Changes to an antibody Fv modelled against a Colletotrichum inhibitor I9 domain-containing protein

The binder, an antibody Fv, covered a surface of the Colletotrichum inhibitor I9 domain-containing protein made of strands and their neighbouring helices and loops. Every structure here was computed, and each statement about binding is a prediction from the modelled interface, not a measurement.

Target sequence: MGSPSGTLRPRASSNFMGLRATGFPPSMTPQEKHLFCDRVNSATTRISSTMAASETPEGYIFVVYFHKTAAADALALLRAADIRVRGHEIQFSWH

Starting design: VH: EVQLVQSGAEVKKPGESLKISCKGSGYPFTLYLIGWVRQMPGKGLEWMGIIAPTKGESRYSPSFQGQVTISADKSITTAYLQWSSLKASDTAMYYCARFIPPSGKEYWGQGTLVTVSS VL: DIVMTQTPLSSPVTLGQPASISCRSSQSIDRDNGGRSLSWLQQRPGQPPRLLIYDASKRFSGVPDRFSGSGAGTDFTLKISRVEAEDVGVYYCMQIDYISATFGGGTKVEIK

Co-folded model of the target and the binder:
């Protein structure tokens, strides 16, 4: 069981719990979104913290972890995985 | 279409246990967070906590830490809110919502009325 | 904890006239620099909350264009350009970050 929700830190240079995925091709289908999320899960299976992903209206996807060390480890793994959708290389960065 | 369907109204006595449910459909359940919100009669909305269904990790508002249990069963795309011993002050409407942090594009369940009285 | 302060508490409005609801946060809300976003919810009498505006200014699907959101930093506003009978209810601002949310106290909009 993790820390209570009321202990979240401000983002600034410490925005460590969320990653941003960008570079998606236009008009992503629901199936493509599900496949992308499965690839994220597969590339990060050894991360002990919980992962959740959600789509933004701007067409990028947030990947959220409940620990900043899990997010940092995940970022390295995801950048190394060379994830692509319809040939478009998906970029991962801190949110 | 995204839907969150909650279990039916409950009438309970103080000291009884209760587990209410929120079933998600129309989206990849394990990829989104589910939050719980309390609304006491005539009052505003209060954040209770959240769960990531992938591994069942939850976080609670300080006001609700130790007071309730949030859980999920991803095999039936359902999240739960649970009390081990209800109090009369637990009388309220309880909502689940699918949260998309930090974008804020959430969907809400229809609510579950819990009435606790002697 | 971030505190969301909402004014006014009650907004009686003549049918067809505008309404304006203010929300002030104790900390900056900036999705790209703080991982926080601001939403506006409507709760009609006897109904669950529904999303009107997300990310401060974006209308959710099916929400009429008479609803608009604006603001940045710590000051946010929901406006209804021409209040209709169906707009009666309580309006909440809500801050969302990575794993939590905080609600304003609510503003009751009613026809006078």
């Amino acid at each position: 069981m993790g820390s209570p929700s009321g202990t979240l830190r401000p983002r600034a240079s410490s925005n460590f719990m969320g990653l941003r995925a960008t570079g998606f091709p236009p008009s992503m289908t629901p199936q493509e979104k599900h496949l992308f999320c499965d690839r994220v899960n597969s590339a990060t299976t050894r991360i002990s913290s919980t992962m959740a992903a959600s789509e933004t209206p701007e067409g990028y996807i947030f990947v959220v972890y409940f620990h900043k060390t899990a997010a940092a480890d995940a970022l390295a793994l995801l950048r190394a995985a060379d994830i692509r959708v319809r040939g478009h290389e998906i970029q991962f960065s801190w949110h | 279409e995204v839907q969150l369907v909650q279990s039916g109204a409950e009438v309970k006595k103080p000291g009884e246990s209760l587990k209410i449910s929120c079933k998600g459909s129309g989206y990849p359940f394990t990829l989104y967070l589910i939050g719980w919100v309390r609304q006491m009669p005539g009052k505003g909305l209060e954040w209770m906590g959240i769960i990531a269904p992938t591994k069942g990790e939850s976080r609670y508002s300080p006001s609700f830490q130790g007071q309730v249990t949030i859980s999920a069963d991803k095999s039936i795309t359902t999240a739960y809110l649970q009390w081990s011993s209800l109090k009369a002050s637990d009388t309220a409407m309880y909502y689940c919502a699918r949260f998309i942090p930090p974008s804020g594009k959430e969907y809400w369940g229809q609510g579950t009325l819990v009435t606790v009285s002697s | 904890d971030i505190v969301m302060t909402q004014t006014p508490l009650s907004s009686p409005v003549t049918l067809g006239q505008p309404a304006s609801i203010s929300c002030r946060s104790s900390q900056s809300i900036d999705r790209d620099n703080g991982g926080r976003s601001l939403s506006w919810l409507q709760q009609r009498p006897g109904q669950p909350p529904r999303l009107l505006i997300y990310d401060a200014s974006k209308r959710f699907s099916g929400v009429p264009d008479r609803f608009s959101g604006s603001g940045a930093g710590t000051d946010f506003t929901l406006k209804i350009s021409r209040v209709e009978a169906e707009d009666v209810g309580v309006y909440y601002c809500m801050q969302i970050d990575y794993i939590s949310a905080t609600f304003g106290g609510g503003t009751k909009v009613e026809i006078k």

Binder residues carry the prefix H: or L: for the heavy or light chain, and target residues have none. Numbering is sequential along each chain. Each mutant was compared with its parent, the best design up to that point.

The first mutant, with proline in place of both H:Ala52 in CDR-H2 and L:Tyr54 in the framework, was expected to reduce affinity. Neither it nor the starting design could be placed reliably on the target, so contacts offered no explanation. Proline restricts the backbone and may have strained either site.

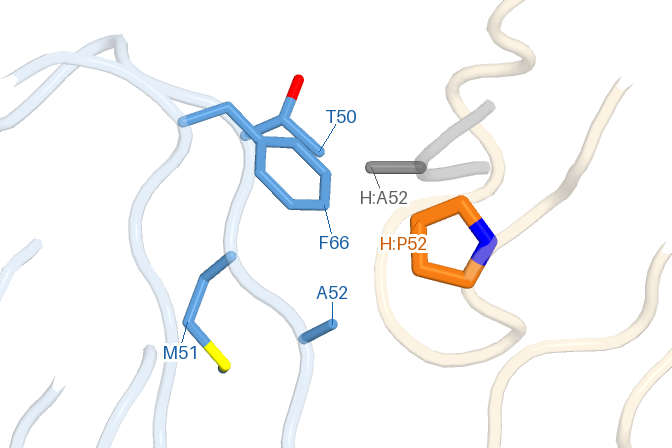
Proline in place of H:Ala52 is shown with Thr50, Met51, Ala52 and Phe66, the old side chain in gray, the new in orange and the target in blue. Here and below, any dashes link polar atoms that lie close in one sampled model; the discussion ignores those that don't recur across predictions.

Asparagine in place of H:Lys55 in CDR-H2, with histidine in place of L:Lys58 in CDR-L2, was also expected to reduce affinity. Both changes shortened a side chain and removed positive charge, but the binding position remained uncertain.

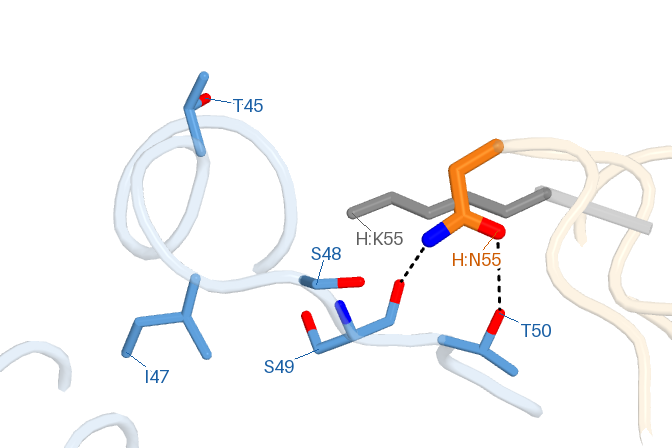
Asparagine in place of H:Lys55 is shown with Thr45 and Ile47 through Thr50.

With glutamate in place of H:Tyr32 in CDR-H1 and histidine in place of H:Lys55, affinity was expected to fall. The heavy-chain loops became more negative, although no dependable pose linked this to the result.

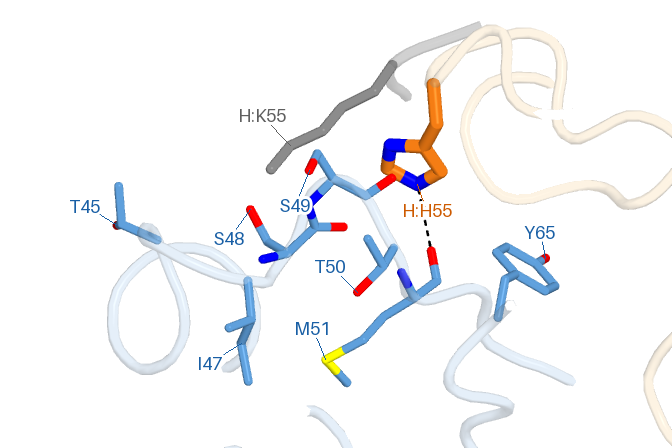
Histidine in place of H:Lys55 appears with Ile47 through Met51 and Tyr65.

Glutamine in place of H:Glu57 in CDR-H2 and phenylalanine in place of L:Tyr98 in CDR-L3 were together expected to reduce affinity. One removed a charge and the other a hydroxyl, and without a settled pose neither could be blamed.

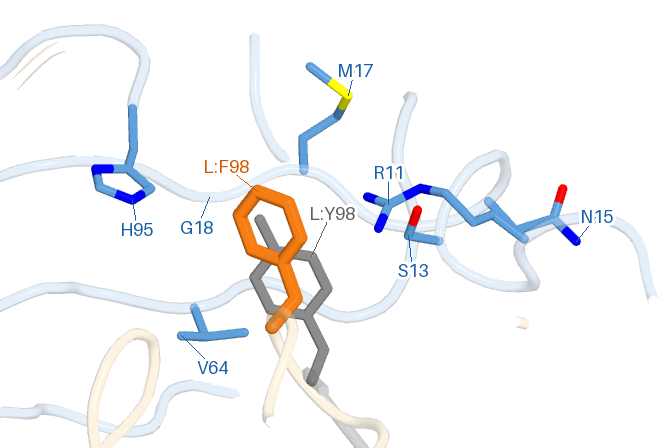
Phenylalanine in place of L:Tyr98 appears with Met17, Gly18 and His95.

A mutant with aspartate in place of L:Gly35 in CDR-L1 and methionine in place of L:Ser100 in CDR-L3 was expected to leave affinity about unchanged. Its placement was still unclear, and neither of the larger side chains was kept.

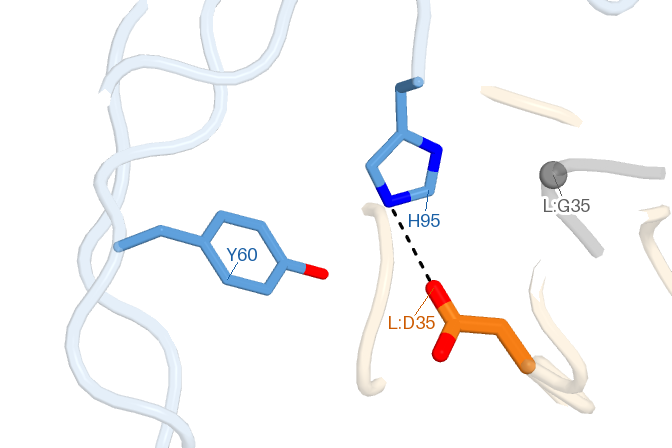
Aspartate in place of L:Gly35 is shown with Tyr60 and His95, the parent overlaid on the new pose.

Leucine in place of H:Pro28, threonine in place of L:Asp32, phenylalanine in place of L:Tyr54 and arginine in place of L:Asp55 were expected to make little difference to affinity. This mutant did adopt a defined pose. H:Leu28 in CDR-H1 rested against His34, and L:Arg55 in CDR-L2 formed a salt bridge with Glu58, which aspartate could not have done. L:Phe54 grazed Pro57, while L:Thr32 in CDR-L1 had no lasting partner. Despite these contacts, the starting design remained the parent.

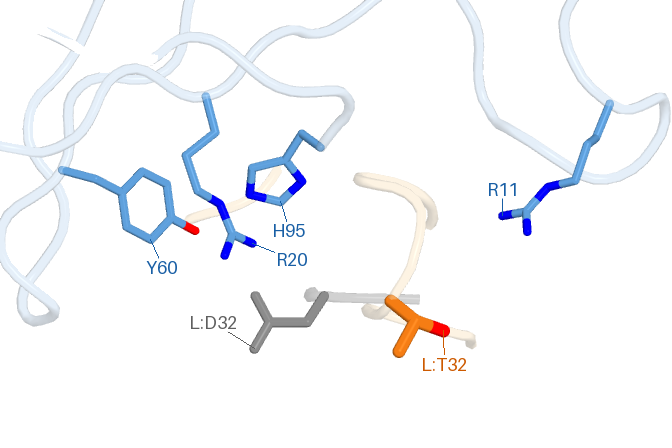
Threonine in place of L:Asp32 is shown with Arg11, Arg20, Tyr60 and His95.

Leucine in place of H:Glu57, combined with glutamine in place of L:Ser100, was expected to reduce affinity. Leucine cannot form the side-chain hydrogen bonds open to glutamate, but the complex was too uncertain to show whether that mattered.

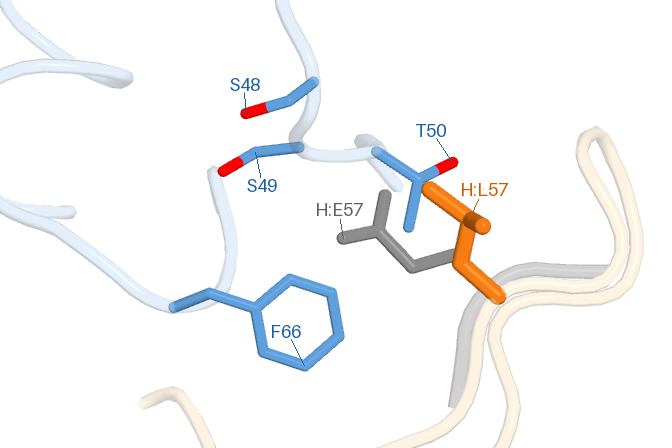
Leucine in place of H:Glu57 appears with Ser48 through Thr50 and Phe66, the parent overlaid.

The next mutant carried threonine in place of H:Glu57, methionine in place of L:Arg31, tyrosine in place of L:Gly34 and isoleucine in place of L:Lys58, and its expected affinity was lower. CDR-L1 and CDR-L2 became more hydrophobic, with no reliable contacts to interpret.

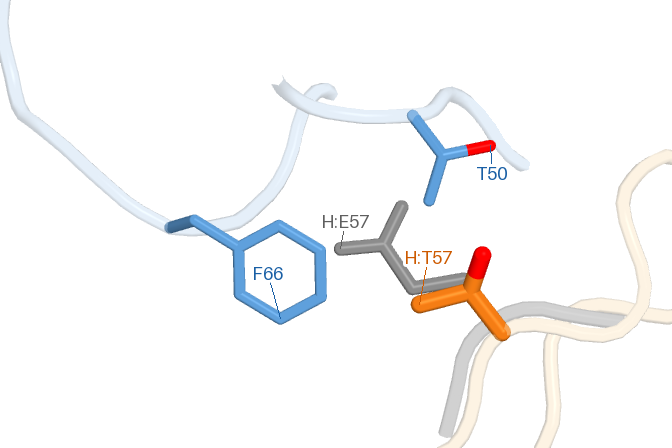
Threonine in place of H:Glu57 appears with Thr50 and Phe66, the parent overlaid.

For glycine in place of H:Leu31, serine in place of H:Thr54, valine in place of H:Arg59 and leucine in place of L:Ile99, the expectation was again reduced affinity. These changes trimmed side chains in CDR-H1 and CDR-H2 and reshaped one in CDR-L3. No clear pose emerged, and the parent stood.

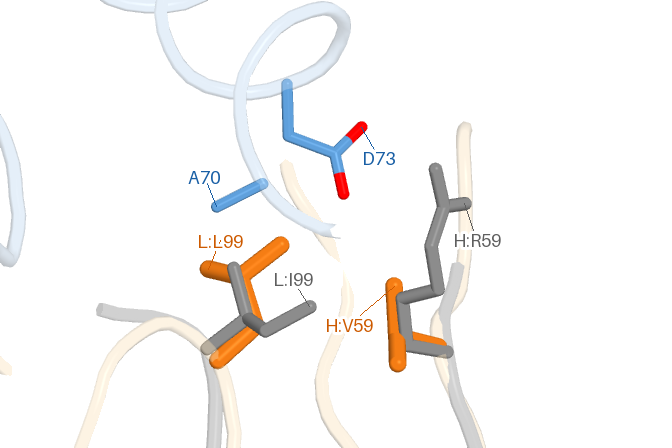
Leucine in place of L:Ile99 and valine in place of H:Arg59 appear with Ala70 and Asp73, the parent overlaid.

Serine in place of H:Pro28, leucine in place of H:Thr54, threonine in place of H:Ile100 and serine in place of L:Asp32 were expected to enhance affinity. In the resulting pose, H:Leu54 in CDR-H2 lay against Met51, a plausible hydrophobic match. H:Thr100 in CDR-H3 only brushed Ser54 and Glu55, and neither new serine consistently reached the target. No single change could be credited, and all four passed into the new parent.

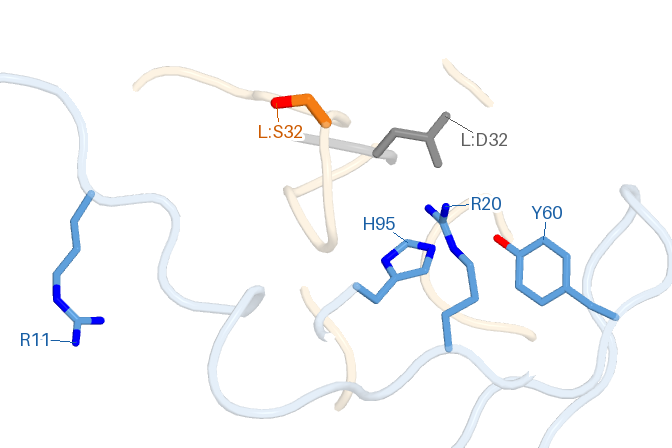
Serine in place of L:Asp32 is shown with Arg11, Arg20, Tyr60 and His95.

Tryptophan in place of both H:Leu33 and H:Arg59 was expected to reduce affinity greatly. In the parent, H:Leu33 in CDR-H1 had packed against Ala52, and H:Arg59 in CDR-H2 against Phe66. The mutant lost its defined pose, perhaps because one or both bulky rings did not fit.

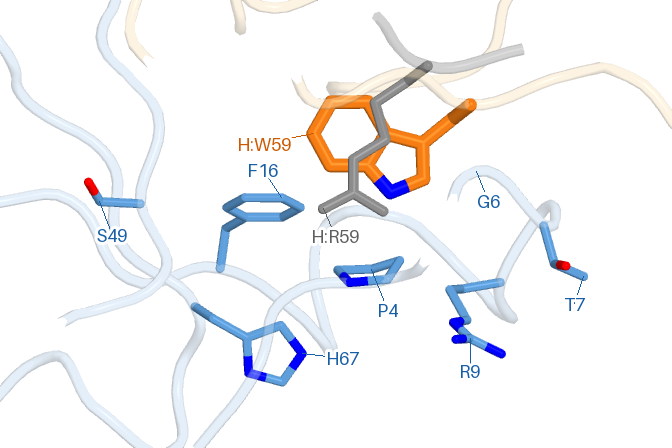
Tryptophan in place of H:Arg59 is shown with Arg9, Phe16, Ser49 and His67.

With lysine in place of H:Thr30 and leucine in place of H:Pro101, affinity was expected to rise. H:Thr30 in CDR-H1 had scarcely reached Ala53, whereas the longer, positive lysine lay against Cys37 and formed a salt bridge with Asp38. H:Pro101 in CDR-H3 had only skimmed Ser54 and Phe62. Leucine packed against both and hydrogen-bonded to Ser54 through its backbone, possibly helped by the amide hydrogen that proline lacks.

The pose also shifted. The backbone pairing of H:Leu31 moved from Ser54 to Glu55, and the H:Leu54 backbone gained a hydrogen bond to Asn41. H:Ala52 left Phe66, and H:Glu57 lost its bond to the Thr50 backbone. Both changes were carried forward, their separate contributions unknown.

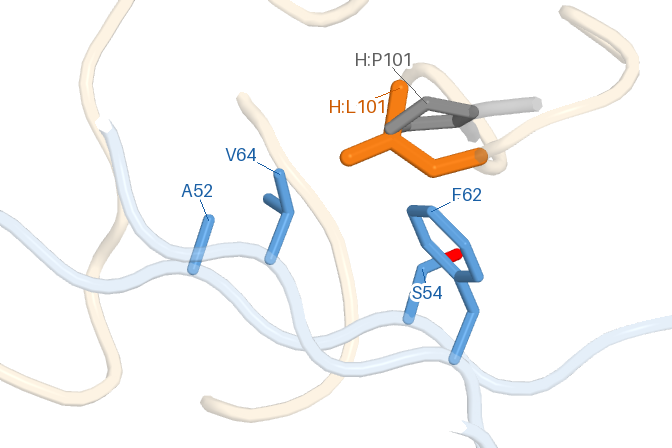
Leucine in place of H:Pro101 is shown with Ala52, Ser54, Phe62 and Val64.

Tyrosine in place of H:Leu31, together with asparagine in place of H:Ala52, was expected to reduce affinity sharply. H:Leu31 had sat among Lys33, Cys37, Glu55 and Ile61, and H:Ala52 had met the target's own Ala52. The mutant could not be placed reliably. Either larger side chain might have disrupted this close packing.

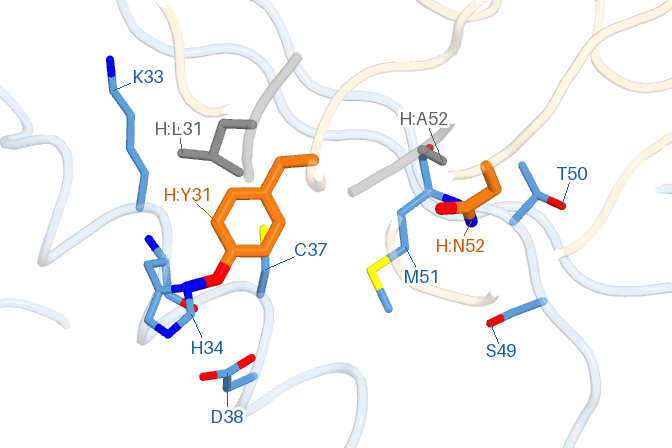
Tyrosine in place of H:Leu31 and asparagine in place of H:Ala52 appear with Cys37, Asp38, Thr50 and Met51.

Alanine in place of H:Arg59 and tyrosine in place of H:Thr100 brought a large expected reduction in affinity, and the pose became uncertain. Alanine removed the long side chain that had lain on Phe66, while tyrosine added bulk where threonine had lightly touched Ser54 through Pro57. Lost packing, crowding or both may have been responsible.

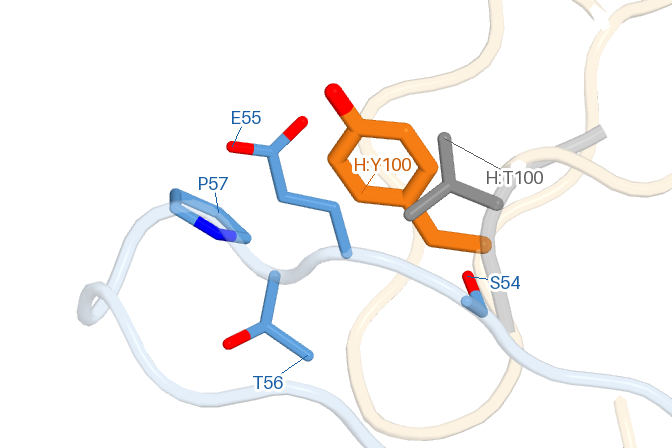
Tyrosine in place of H:Thr100 appears with Ser54 through Pro57.

Histidine in place of H:Lys55 and lysine in place of H:Thr100 were likewise expected to reduce affinity substantially. H:Lys55 had packed against Asn41 and Met51 and hydrogen-bonded to the side chain and backbone of Thr44. No trustworthy pose remained. Histidine may have lacked the necessary reach, or the new lysine may have been too long for its site.

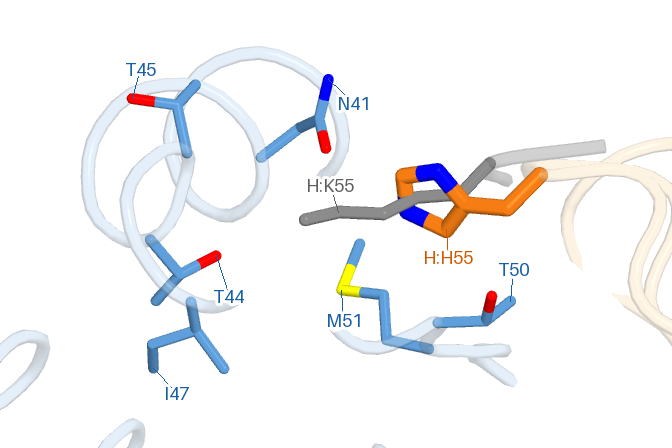
Histidine in place of H:Lys55 is shown with Asn41, Thr44 and Met51.

Tyrosine in place of H:Leu31, together with leucine in place of L:Ile29, was expected to enhance affinity greatly. The binder took a different pose. Where H:Leu31 had touched Lys33, Cys37, Glu55 and Ile61, tyrosine packed against Cys37, Asp38, Asn41 and Met51. It also hydrogen-bonded to Asp38, and its backbone paired with Ala53 instead of Glu55. A ring tipped with a hydroxyl plausibly suited this partly polar patch.

Neither L:Ile29 nor its replacement in CDR-L1 held a contact with the target, although an indirect effect could not be excluded. The contrast with the earlier H:Tyr31 mutant suggested that the accompanying change mattered, with H:Asn52 the likelier cause of that loss.

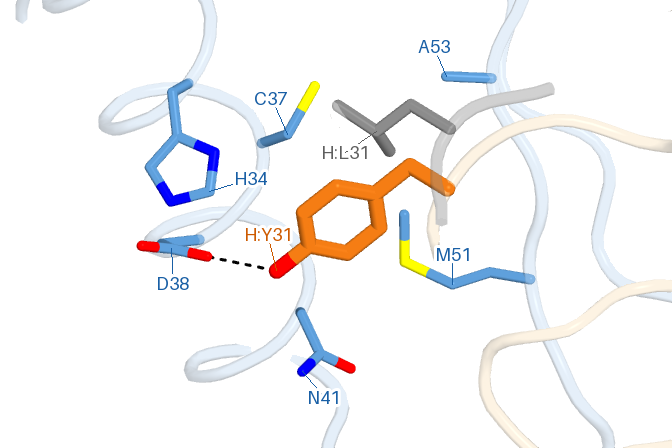
Tyrosine in place of H:Leu31 is shown with Cys37, Asp38, Asn41, Met51 and Ala53, the parent overlaid.

This mutant was the best design overall, with far higher expected affinity than the start and an interface modelled with moderate confidence. It had acquired H:Ser28, H:Lys30, H:Tyr31, H:Leu54, H:Thr100, H:Leu101, L:Leu29 and L:Ser32.

Final design: VH: EVQLVQSGAEVKKPGESLKISCKGSGYSFKYYLIGWVRQMPGKGLEWMGIIAPLKGESRYSPSFQGQVTISADKSITTAYLQWSSLKASDTAMYYCARFTLPSGKEYWGQGTLVTVSS VL: DIVMTQTPLSSPVTLGQPASISCRSSQSLDRSNGGRSLSWLQQRPGQPPRLLIYDASKRFSGVPDRFSGSGAGTDFTLKISRVEAEDVGVYYCMQIDYISATFGGGTKVEIK

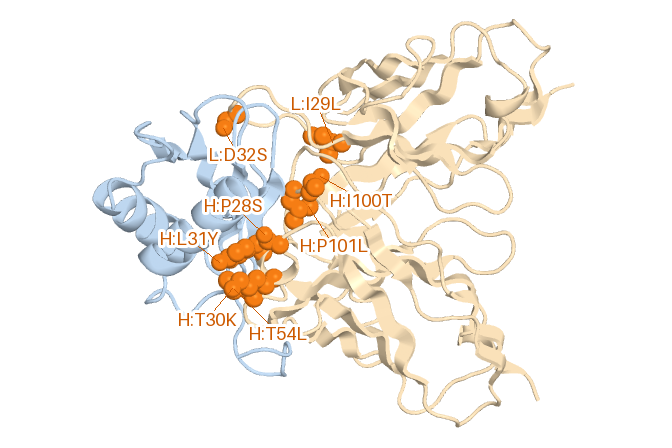
The final complex is shown with the target in pale blue, the binder in pale orange and side chains that differ from the start as orange spheres.

Against this target, the predictions favored a binder spanning the helix around Asp38 and the strand from Met51 to Glu55. That meant a hydrogen-bonding aromatic at H:31, a hydrophobic side chain at H:54 for Met51, and leucine at H:101 with its backbone bonded to Ser54. Small, polar H:Ser28 bonded to His34, and H:Tyr32 covered Ala53 and Ser54. The H:Lys30 salt bridge did not persist in the final pose.

Unchanged residues carried much of the rest. Long, polar H:Lys55 and H:Glu57 bonded to the loop backbone from Ile47 to Thr50, and H:Arg59 lay on Phe66. Aliphatic H:Leu33, H:Ile50, H:Ala52 and L:Ile99 gathered around Tyr65. L:Asp97 bonded to Ser14, L:Tyr98 packed around Met17 and bonded to His95, and H:Pro102 rested on Ile61 and His95.

The predictions disfavored added bulk at H:33 or H:100 and replacement of H:Ala52, H:Lys55, H:Glu57 or H:Arg59. These cautions remained tentative, because every such change was tested alongside others.